Mutations in a minibinder against an Asgard group GTP-binding protein

The target is a GTP-binding protein from the Asgard group.

Target sequence: MNNNKNEADNKLKIRILAAGPAATGKTAIIERFLHNKFRKDYIMTMGGEIHVKSLRIDGRDIDLIINDLPGEERFKVARESFYSDAAGALVIFDLTRYTTFKPGIFERLKELWENTGKIPIIIVGNKKDLADQGFRSIKKEDISEYCKKIPCTYIETSAQDGTGIDKAFNSLIRIILQNSF

Starting minibinder sequence: RPERMELPRPGMDPGSPEYRRTLENAVRVAKRIYRRAGKSDEEAERDFVDLLLSREIPGYREMAEEVRERFRR

This is the structural model for those sequences.
Amino acid sequence: MNNNKNEADNKLKIRILAAGPAATGKTAIIERFLHNKFRKDYIMTMGGEIHVKSLRIDGRDIDLIINDLPGEERFKVARESFYSDAAGALVIFDLTRYTTFKPGIFERLKELWENTGKIPIIIVGNKKDLADQGFRSIKKEDISEYCKKIPCTYIETSAQDGTGIDKAFNSLIRIILQNSF
Amino acid sequence: RPERMELPRPGMDPGSPEYRRTLENAVRVAKRIYRRAGKSDEEAERDFVDLLLSREIPGYREMAEEVRERFRR
Repeated sequence: MNNNKNEADNKLKIRILAAGPAATGKTAIIERFLHNKFRKDYIMTMGGEIHVKSLRIDGRDIDLIINDLPGEERFKVARESFYSDAAGALVIFDLTRYTTFKPGIFERLKELWENTGKIPIIIVGNKKDLADQGFRSIKKEDISEYCKKIPCTYIETSAQDGTGIDKAFNSLIRIILQNSF
Repeated sequence: RPERMELPRPGMDPGSPEYRRTLENAVRVAKRIYRRAGKSDEEAERDFVDLLLSREIPGYREMAEEVRERFRR
């Protein structure tokens, strides 16, 4: 629903979550993605920061609302207050720290599914720049094994150089728009 | 509708009425969310304070002290 007069519009509001263990670079990914647009809609909350970016994808104008959730286990109650109405999620781990992948993203996906049901997700392996410099702790085989069990889209990113970031956000938005899931 | 624990923005004057009202509202909402989750006010206070201290944002250390005071009403 919306503004709903006839000239209102067709501008969609899509809310997504950025989830994952602490210190995986979630905020840096969001900041890198937002560099091309306004940051005036930055809102601090105890359950995480809320960012808004207007963008255009496939001919459609979209207000993307991004909830940057705190990753620490002790903040589970606070972050769960933001799960309802989420249309999709990026679930982020650090390619250089194995525990952020296993059990890290497994625990976060379980939490997400228990609170939202089956919303679209993108699994994001961040810090690709460091992984490519020889600090990789999660092999592509580990990720392939996981994705055999759960259909998932996987994208590697670096906030340092921007690799993969637009692709991760745009892929998630397109899946949400298709309502394929 | 999800409830939100909106915080005063970084740089807002701690002496301003807006800062105080925003923080009082955030504490009230935190208590409600935690009670609905079966948690105590003490658990809400601990998590709220820990979140503020885990962020290296100017003024959050002072805000954490004010949060403790407001939980102890």

All structures are predicted, and every binding outcome is computed from them rather than measured.

The first candidate makes the binder mutations Tyr34Phe in helix 1 and Phe48Pro in helix 2. Both original rings contact target Met46, and Tyr34 also meets target Val77. The predicted effect is negative, and no reliable complex emerges. Proline may disrupt the helix, though the two mutations cannot be separated. The starting design remains the template.

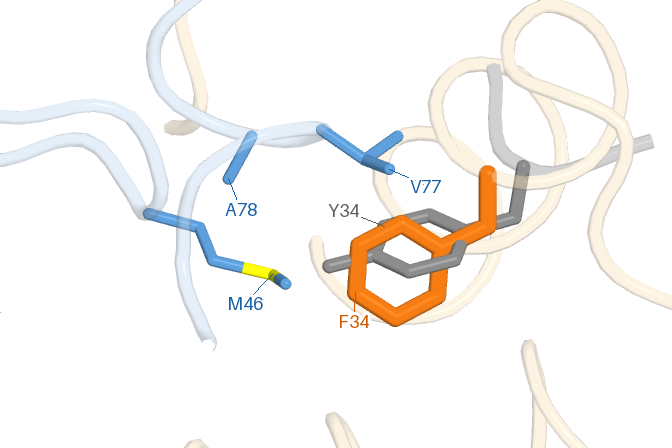
Tyr34Phe overlaid on the template pose near target Met46, Val77 and Ala78, with the old side chain gray, the new one orange and target residues blue. These views use one predicted model apiece and draw its polar contacts as dashes; a bond that most other predictions lack is treated as absent in the text.

Leu51Phe replaces a helix 2 leucine that rests against target Met46 and Phe75. This candidate comes out ahead in the prediction and becomes the template. The ring keeps both contacts and adds target Thr45 and Pro70, probably filling a mostly nonpolar hollow more completely. Binder Arg4 also gains a hydrogen bond to the backbone of target Ser81 and a salt bridge with target Asp85.

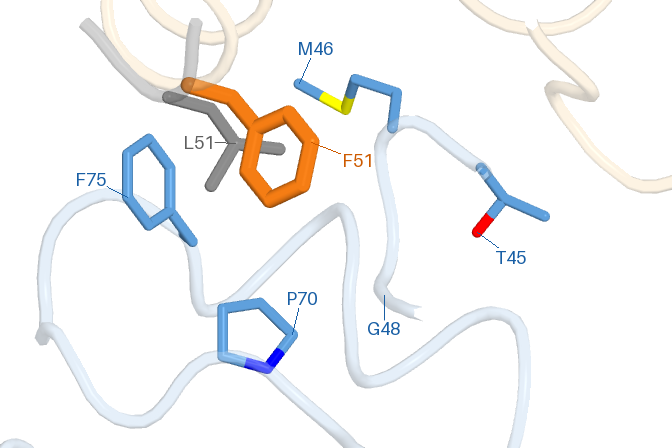
Leu51Phe among target Thr45, Met46, Pro70 and Phe75.

Arg4Phe removes that arginine from the N-terminal loop, while Ser54Ile replaces a helix 2 serine that grazes target Arg74 and Phe75. The predicted effect is about neutral, so the template stays. Phe4 meets target Ser84 and Ile54 meets target Pro70 and Phe75, but the binder shifts and its Met5 loses a backbone hydrogen bond with target Met46. Gains and losses may cancel.

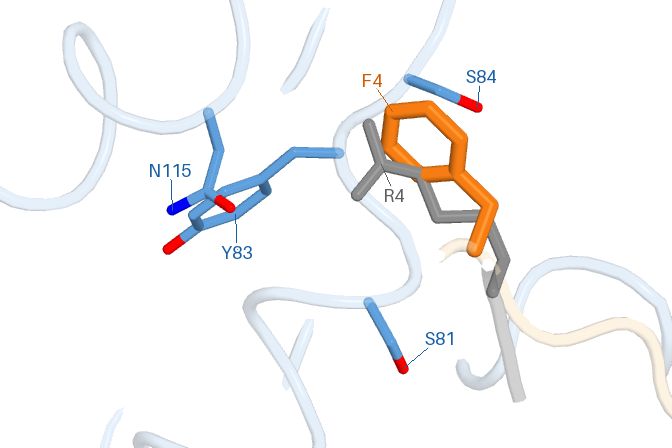
Arg4Phe near target Ser81, Ser84 and Asn115, with the template overlaid on the candidate's pose.

Phe51Arg exchanges the ring lying against target Thr45, Met46, Pro70 and Phe75 for a charged side chain. It is predicted to diminish binding sharply and is discarded. The binder cannot be placed with confidence, likely because burying a charge among nonpolar groups is costly.

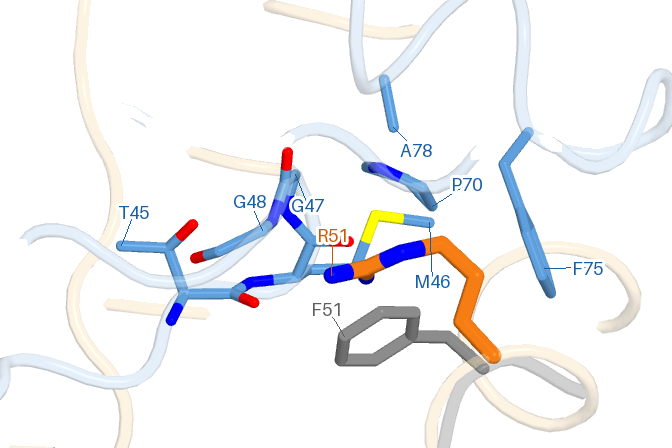
Phe51Arg overlaid on the template pose among target Met46, Pro70 and Phe75.

The next candidate combines Met5Ile and Ala37Thr. Met5, in the loop, pairs its backbone with target Met46 and contacts target Met46 and Ala78; Ala37, in helix 1, only brushes target Val77. The pair falls far behind the template in the prediction, with no dependable binding pose. Both new side chains branch near the backbone, which may crowd the loop or strain the helix.

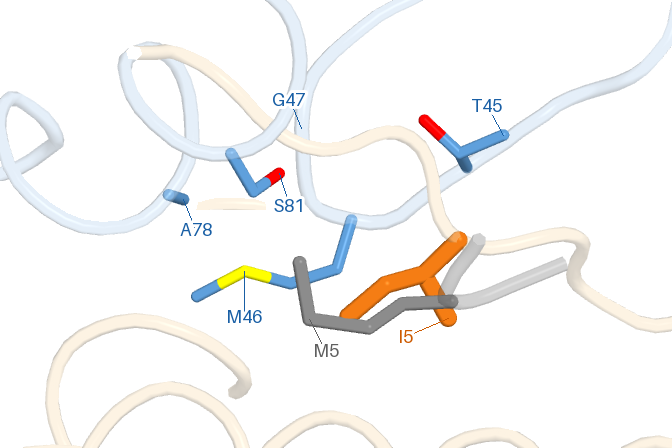
Met5Ile overlaid on the template pose near target Met46, Ala78 and Ser81.

Phe51His again alters the ring that meets target Thr45, Met46, Pro70 and Phe75. The mutation is expected to hurt, and Phe51 stays. Histidine keeps target Met46 and Phe75 and hydrogen-bonds to the backbone of target Thr45, but loses the proline contact. The new bond apparently does not compensate for a smaller, more polar ring.

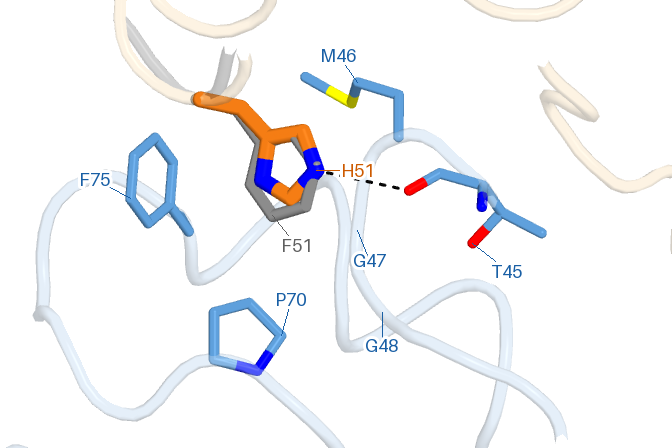
Phe51His among target Thr45, Met46, Pro70 and Phe75.

Met5Gln and Phe48Ala change two residues that lean on target Met46, with Met5 also reaching target Ala78. The predicted effect is negative, and neither is kept. No convincing pose is found, plausibly because a polar amide and a short methyl group cover the target methionine poorly.

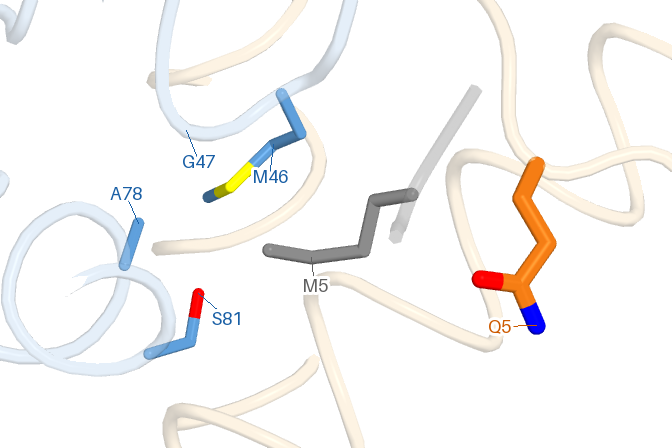
Met5Gln overlaid on the template pose near target Met46, Ala78 and Ser81.

Met5Ser shortens the same loop residue, and Asp47Ile replaces a helix 2 aspartate in marginal contact with target Met46, Arg74 and Phe75. This candidate comes out behind the template in the prediction. Its placement is uncertain; losing the methionine's nonpolar reach is one possible cause, although Ile47 may contribute.

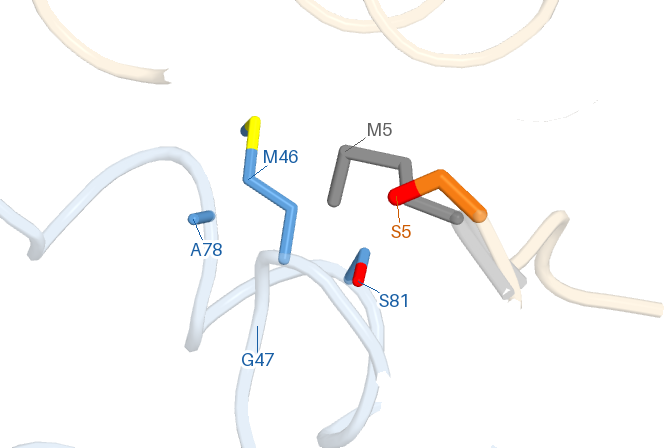
Met5Ser near target Met46, Ala78 and Ser81.

Arg4Pro removes the arginine that engages target Ser81, Phe82 and Asp85, and Phe51Leu restores leucine in place of the ring spanning target Thr45, Met46, Pro70 and Phe75. Together they are predicted to diminish binding and are dropped. Pro4 touches target Ile50 and Phe82 without the polar bonds, while Leu51 reaches only target Met46 and Phe75. The earlier single mutation suggests that leucine explains at least part of the loss.

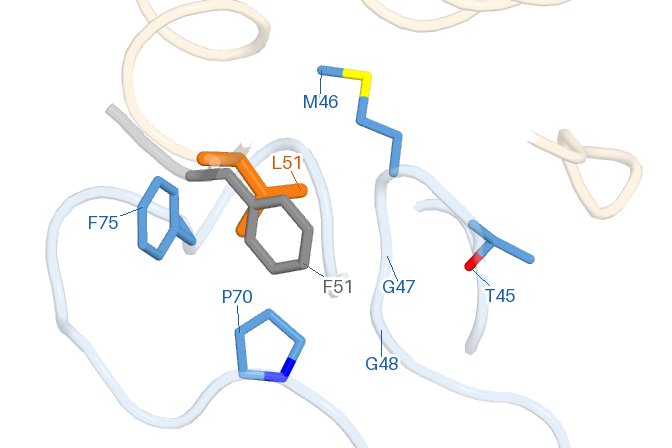
Phe51Leu among target Thr45, Met46, Pro70 and Phe75.

Arg4Pro is next paired with Ile33Leu, at a helix 1 position resting on target Ser81. The combination is expected to hurt, leaving the template unchanged. Both new residues make only faint contact, and the binder shifts so that its Met5 leaves target Met46 and Ala78 for target Ser81 and Phe82. The lost backbone pairing and arginine bonds may both matter.

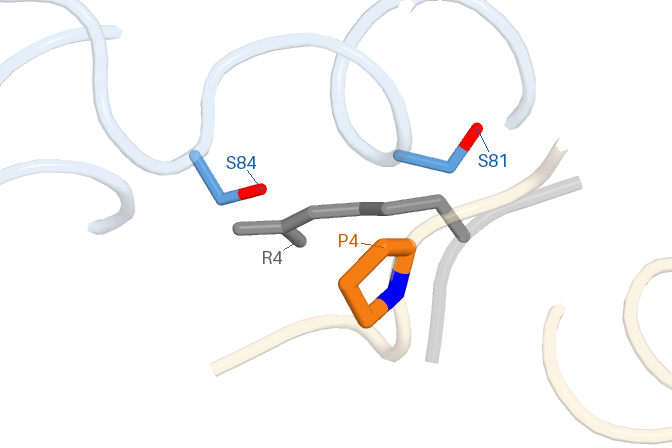
Arg4Pro near target Ser81 and Ser84, with the template overlaid on the candidate's pose.

Phe48Leu alone replaces a helix 2 ring that contacts target Met46. Its predicted effect is negative, and it is not retained. Leucine still touches that methionine, but binder Arg4 loses its bonds to target Ser81 and Asp85. A flat ring may fit better here, though the local contacts do not show why.

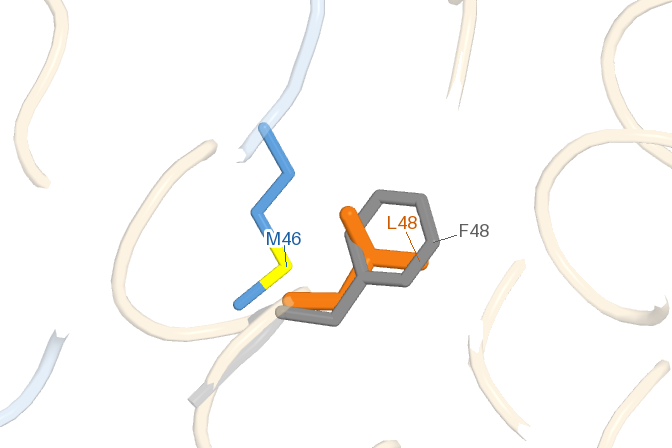
Phe48Leu beside target Met46.

Phe48His changes the same ring beside target Met46, and Ile57Arg replaces a loop residue lying on target Met44. The pair is predicted to boost binding and enters the template. His48 contacts target Met46 and Ala78, while Arg57 lies against target Tyr42 and forms salt bridges with target Glu31 and Glu49. Binder Tyr60 gains a hydrogen bond to target Glu49, although binder Arg4 loses its polar bonds. Matching the acidic patch while keeping a ring at position 48 is a plausible explanation, but neither mutation is tested alone.

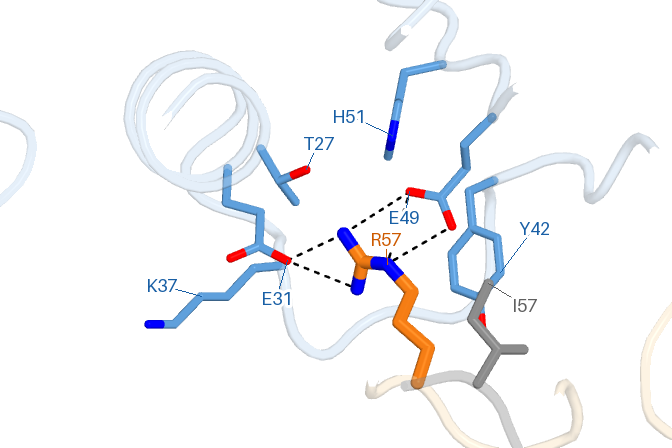
Ile57Arg near target Glu31, Tyr42 and Glu49, with the earlier binder overlaid on the candidate's pose.

Tyr34Thr and Ala37Phe alter helix 1, where the tyrosine presses on target Val77 and the alanine skims it. The predicted effect is strongly negative, so both are rejected. Thr34 hardly reaches the valine, and Phe37 meets target Asn115 instead. Moving the bulk along the helix probably leaves the valine poorly covered.

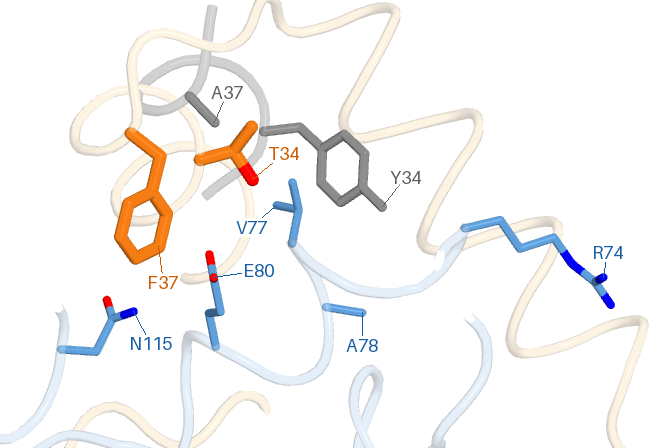
Tyr34Thr and Ala37Phe near target Val77, Glu80 and Asn115.

Glu6Gln and Asp47Asn turn two acids into amides. Glu6, in the loop, contacts target Ile43, and Asp47 lightly touches target Arg74 and Phe75. The changes are expected to help and are carried forward. Gln6 keeps its contact, and Asn47 hydrogen-bonds to the backbone of target Arg74. Binder Glu3 gains a salt bridge with target Arg15 and contacts with target Ile43 and Ile50. Amides are easier to bury than acids and can donate hydrogen bonds, which may matter at either site.

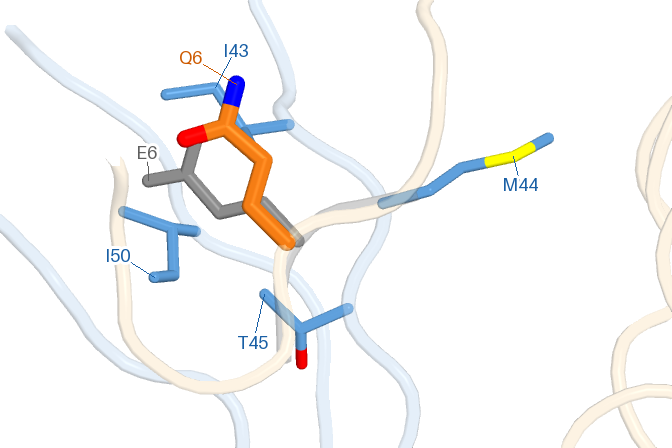
Glu6Gln near target Ile43, Thr45 and Ile50.

Glu3Asp shortens that glutamate, and Leu7Tyr enlarges a loop residue that lies along target Met44, Thr45 and Met46, sharing a backbone hydrogen bond with the first. This candidate lands far behind the template in the prediction. Tyr7 preserves the leucine's contacts, but Asp3 has no stable partner and binder Arg4 loses target Ser81 and Phe82. Shorter reach or added bulk may unseat the start of the loop.

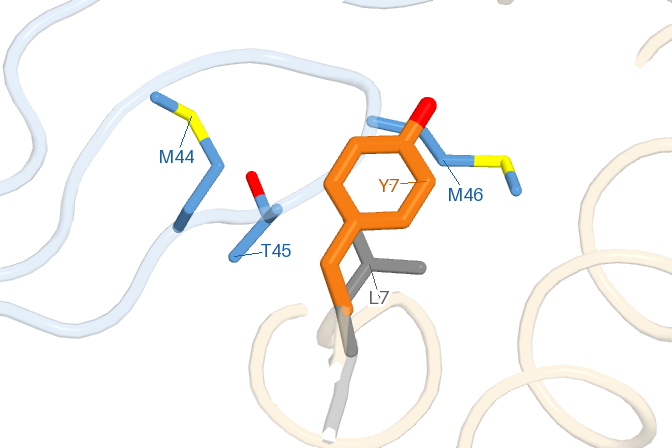
Leu7Tyr beside target Met44, Thr45 and Met46.

Pro58Asp replaces a loop proline that grazes target Tyr42 and Met44. It comes with Tyr60Asn in helix 3, where the tyrosine contacts target Met44 and hydrogen-bonds to target Glu49. The pair is expected to hurt greatly and is set aside. Asp58 makes no lasting contact, and Asn60 scarcely reaches the methionine. Likely causes include the missing ring and an added acid near an acidic surface.

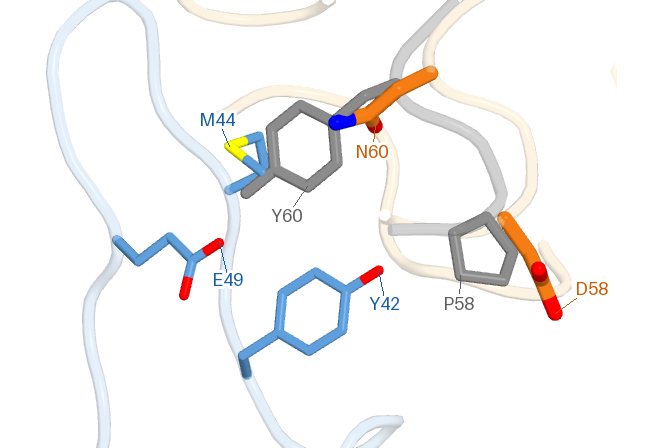
Pro58Asp and Tyr60Asn near target Tyr42, Met44 and Glu49.

Arg1Thr removes a positive charge close to target Arg15, while Leu7Tyr again replaces the leucine along target Met44 to Met46. The mutations are predicted to diminish binding substantially, and the template stands. Thr1 finds no steady partner and Tyr7 keeps the local contacts, but binder Glu3 leaves target Ile43 and Ile50, and binder Arg4 loses its hydrogen bond to target Ser81. Both Tyr7 candidates disturb this loop, which casts suspicion on tyrosine without isolating it.

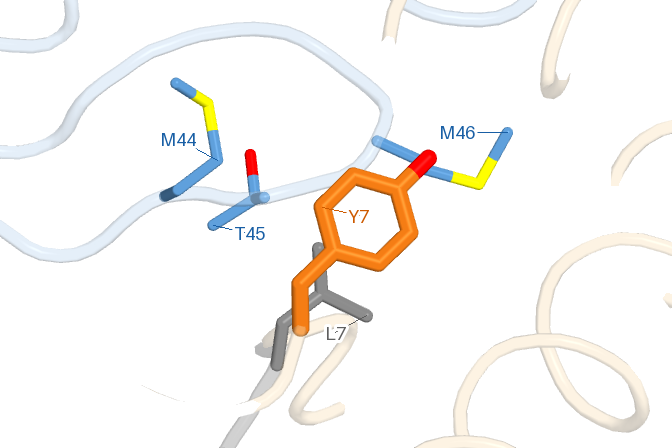
Leu7Tyr alongside target Met44, Thr45 and Met46.

The best design carries Glu6Gln, Asp47Asn, Phe48His, Leu51Phe and Ile57Arg. It comes out far ahead of the start in the prediction, with a confidently modelled interface.

Final sequence: RPERMQLPRPGMDPGSPEYRRTLENAVRVAKRIYRRAGKSDEEAERNHVDFLLSRERPGYREMAEEVRERFRR

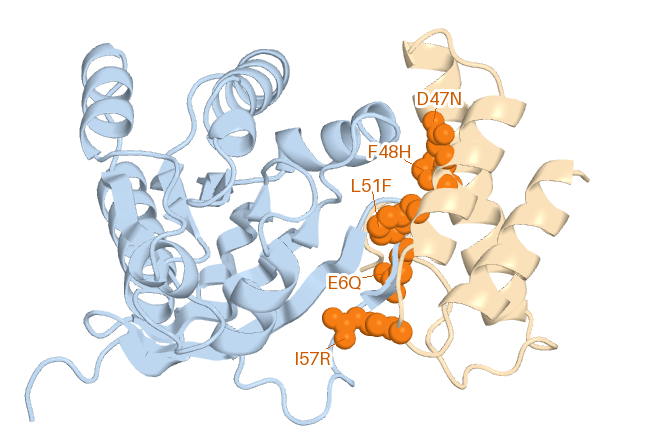
The final complex, with the target pale blue, the binder pale orange and the mutated side chains as orange spheres.

The predictions favor a binder that surrounds target Met46 and covers nearby Pro70 and Phe75. The clearest preference is phenylalanine at binder position 51, over leucine, histidine and especially arginine. Position 48 appears to suit a flat ring, and the final His48 also hydrogen-bonds to the backbone of target Met46. Binder Met5 and Leu7 supply nonpolar side chains and backbone pairing with target Met46 and Met44, while binder Tyr34 and Tyr60 cover target Val77 and Met44, respectively.

Around this core, the favored design matches charges: binder Arg57 with target Glu31 and Glu49, binder Glu3 with target Arg15, and binder Arg4 with target Asp85. It has neutral amides at positions 6 and 47. The predictions argue against replacing Met5, shrinking either interface tyrosine, putting tyrosine at position 7, or putting proline at 4 or 48, although these cautions and the polar preferences all rest on paired mutations.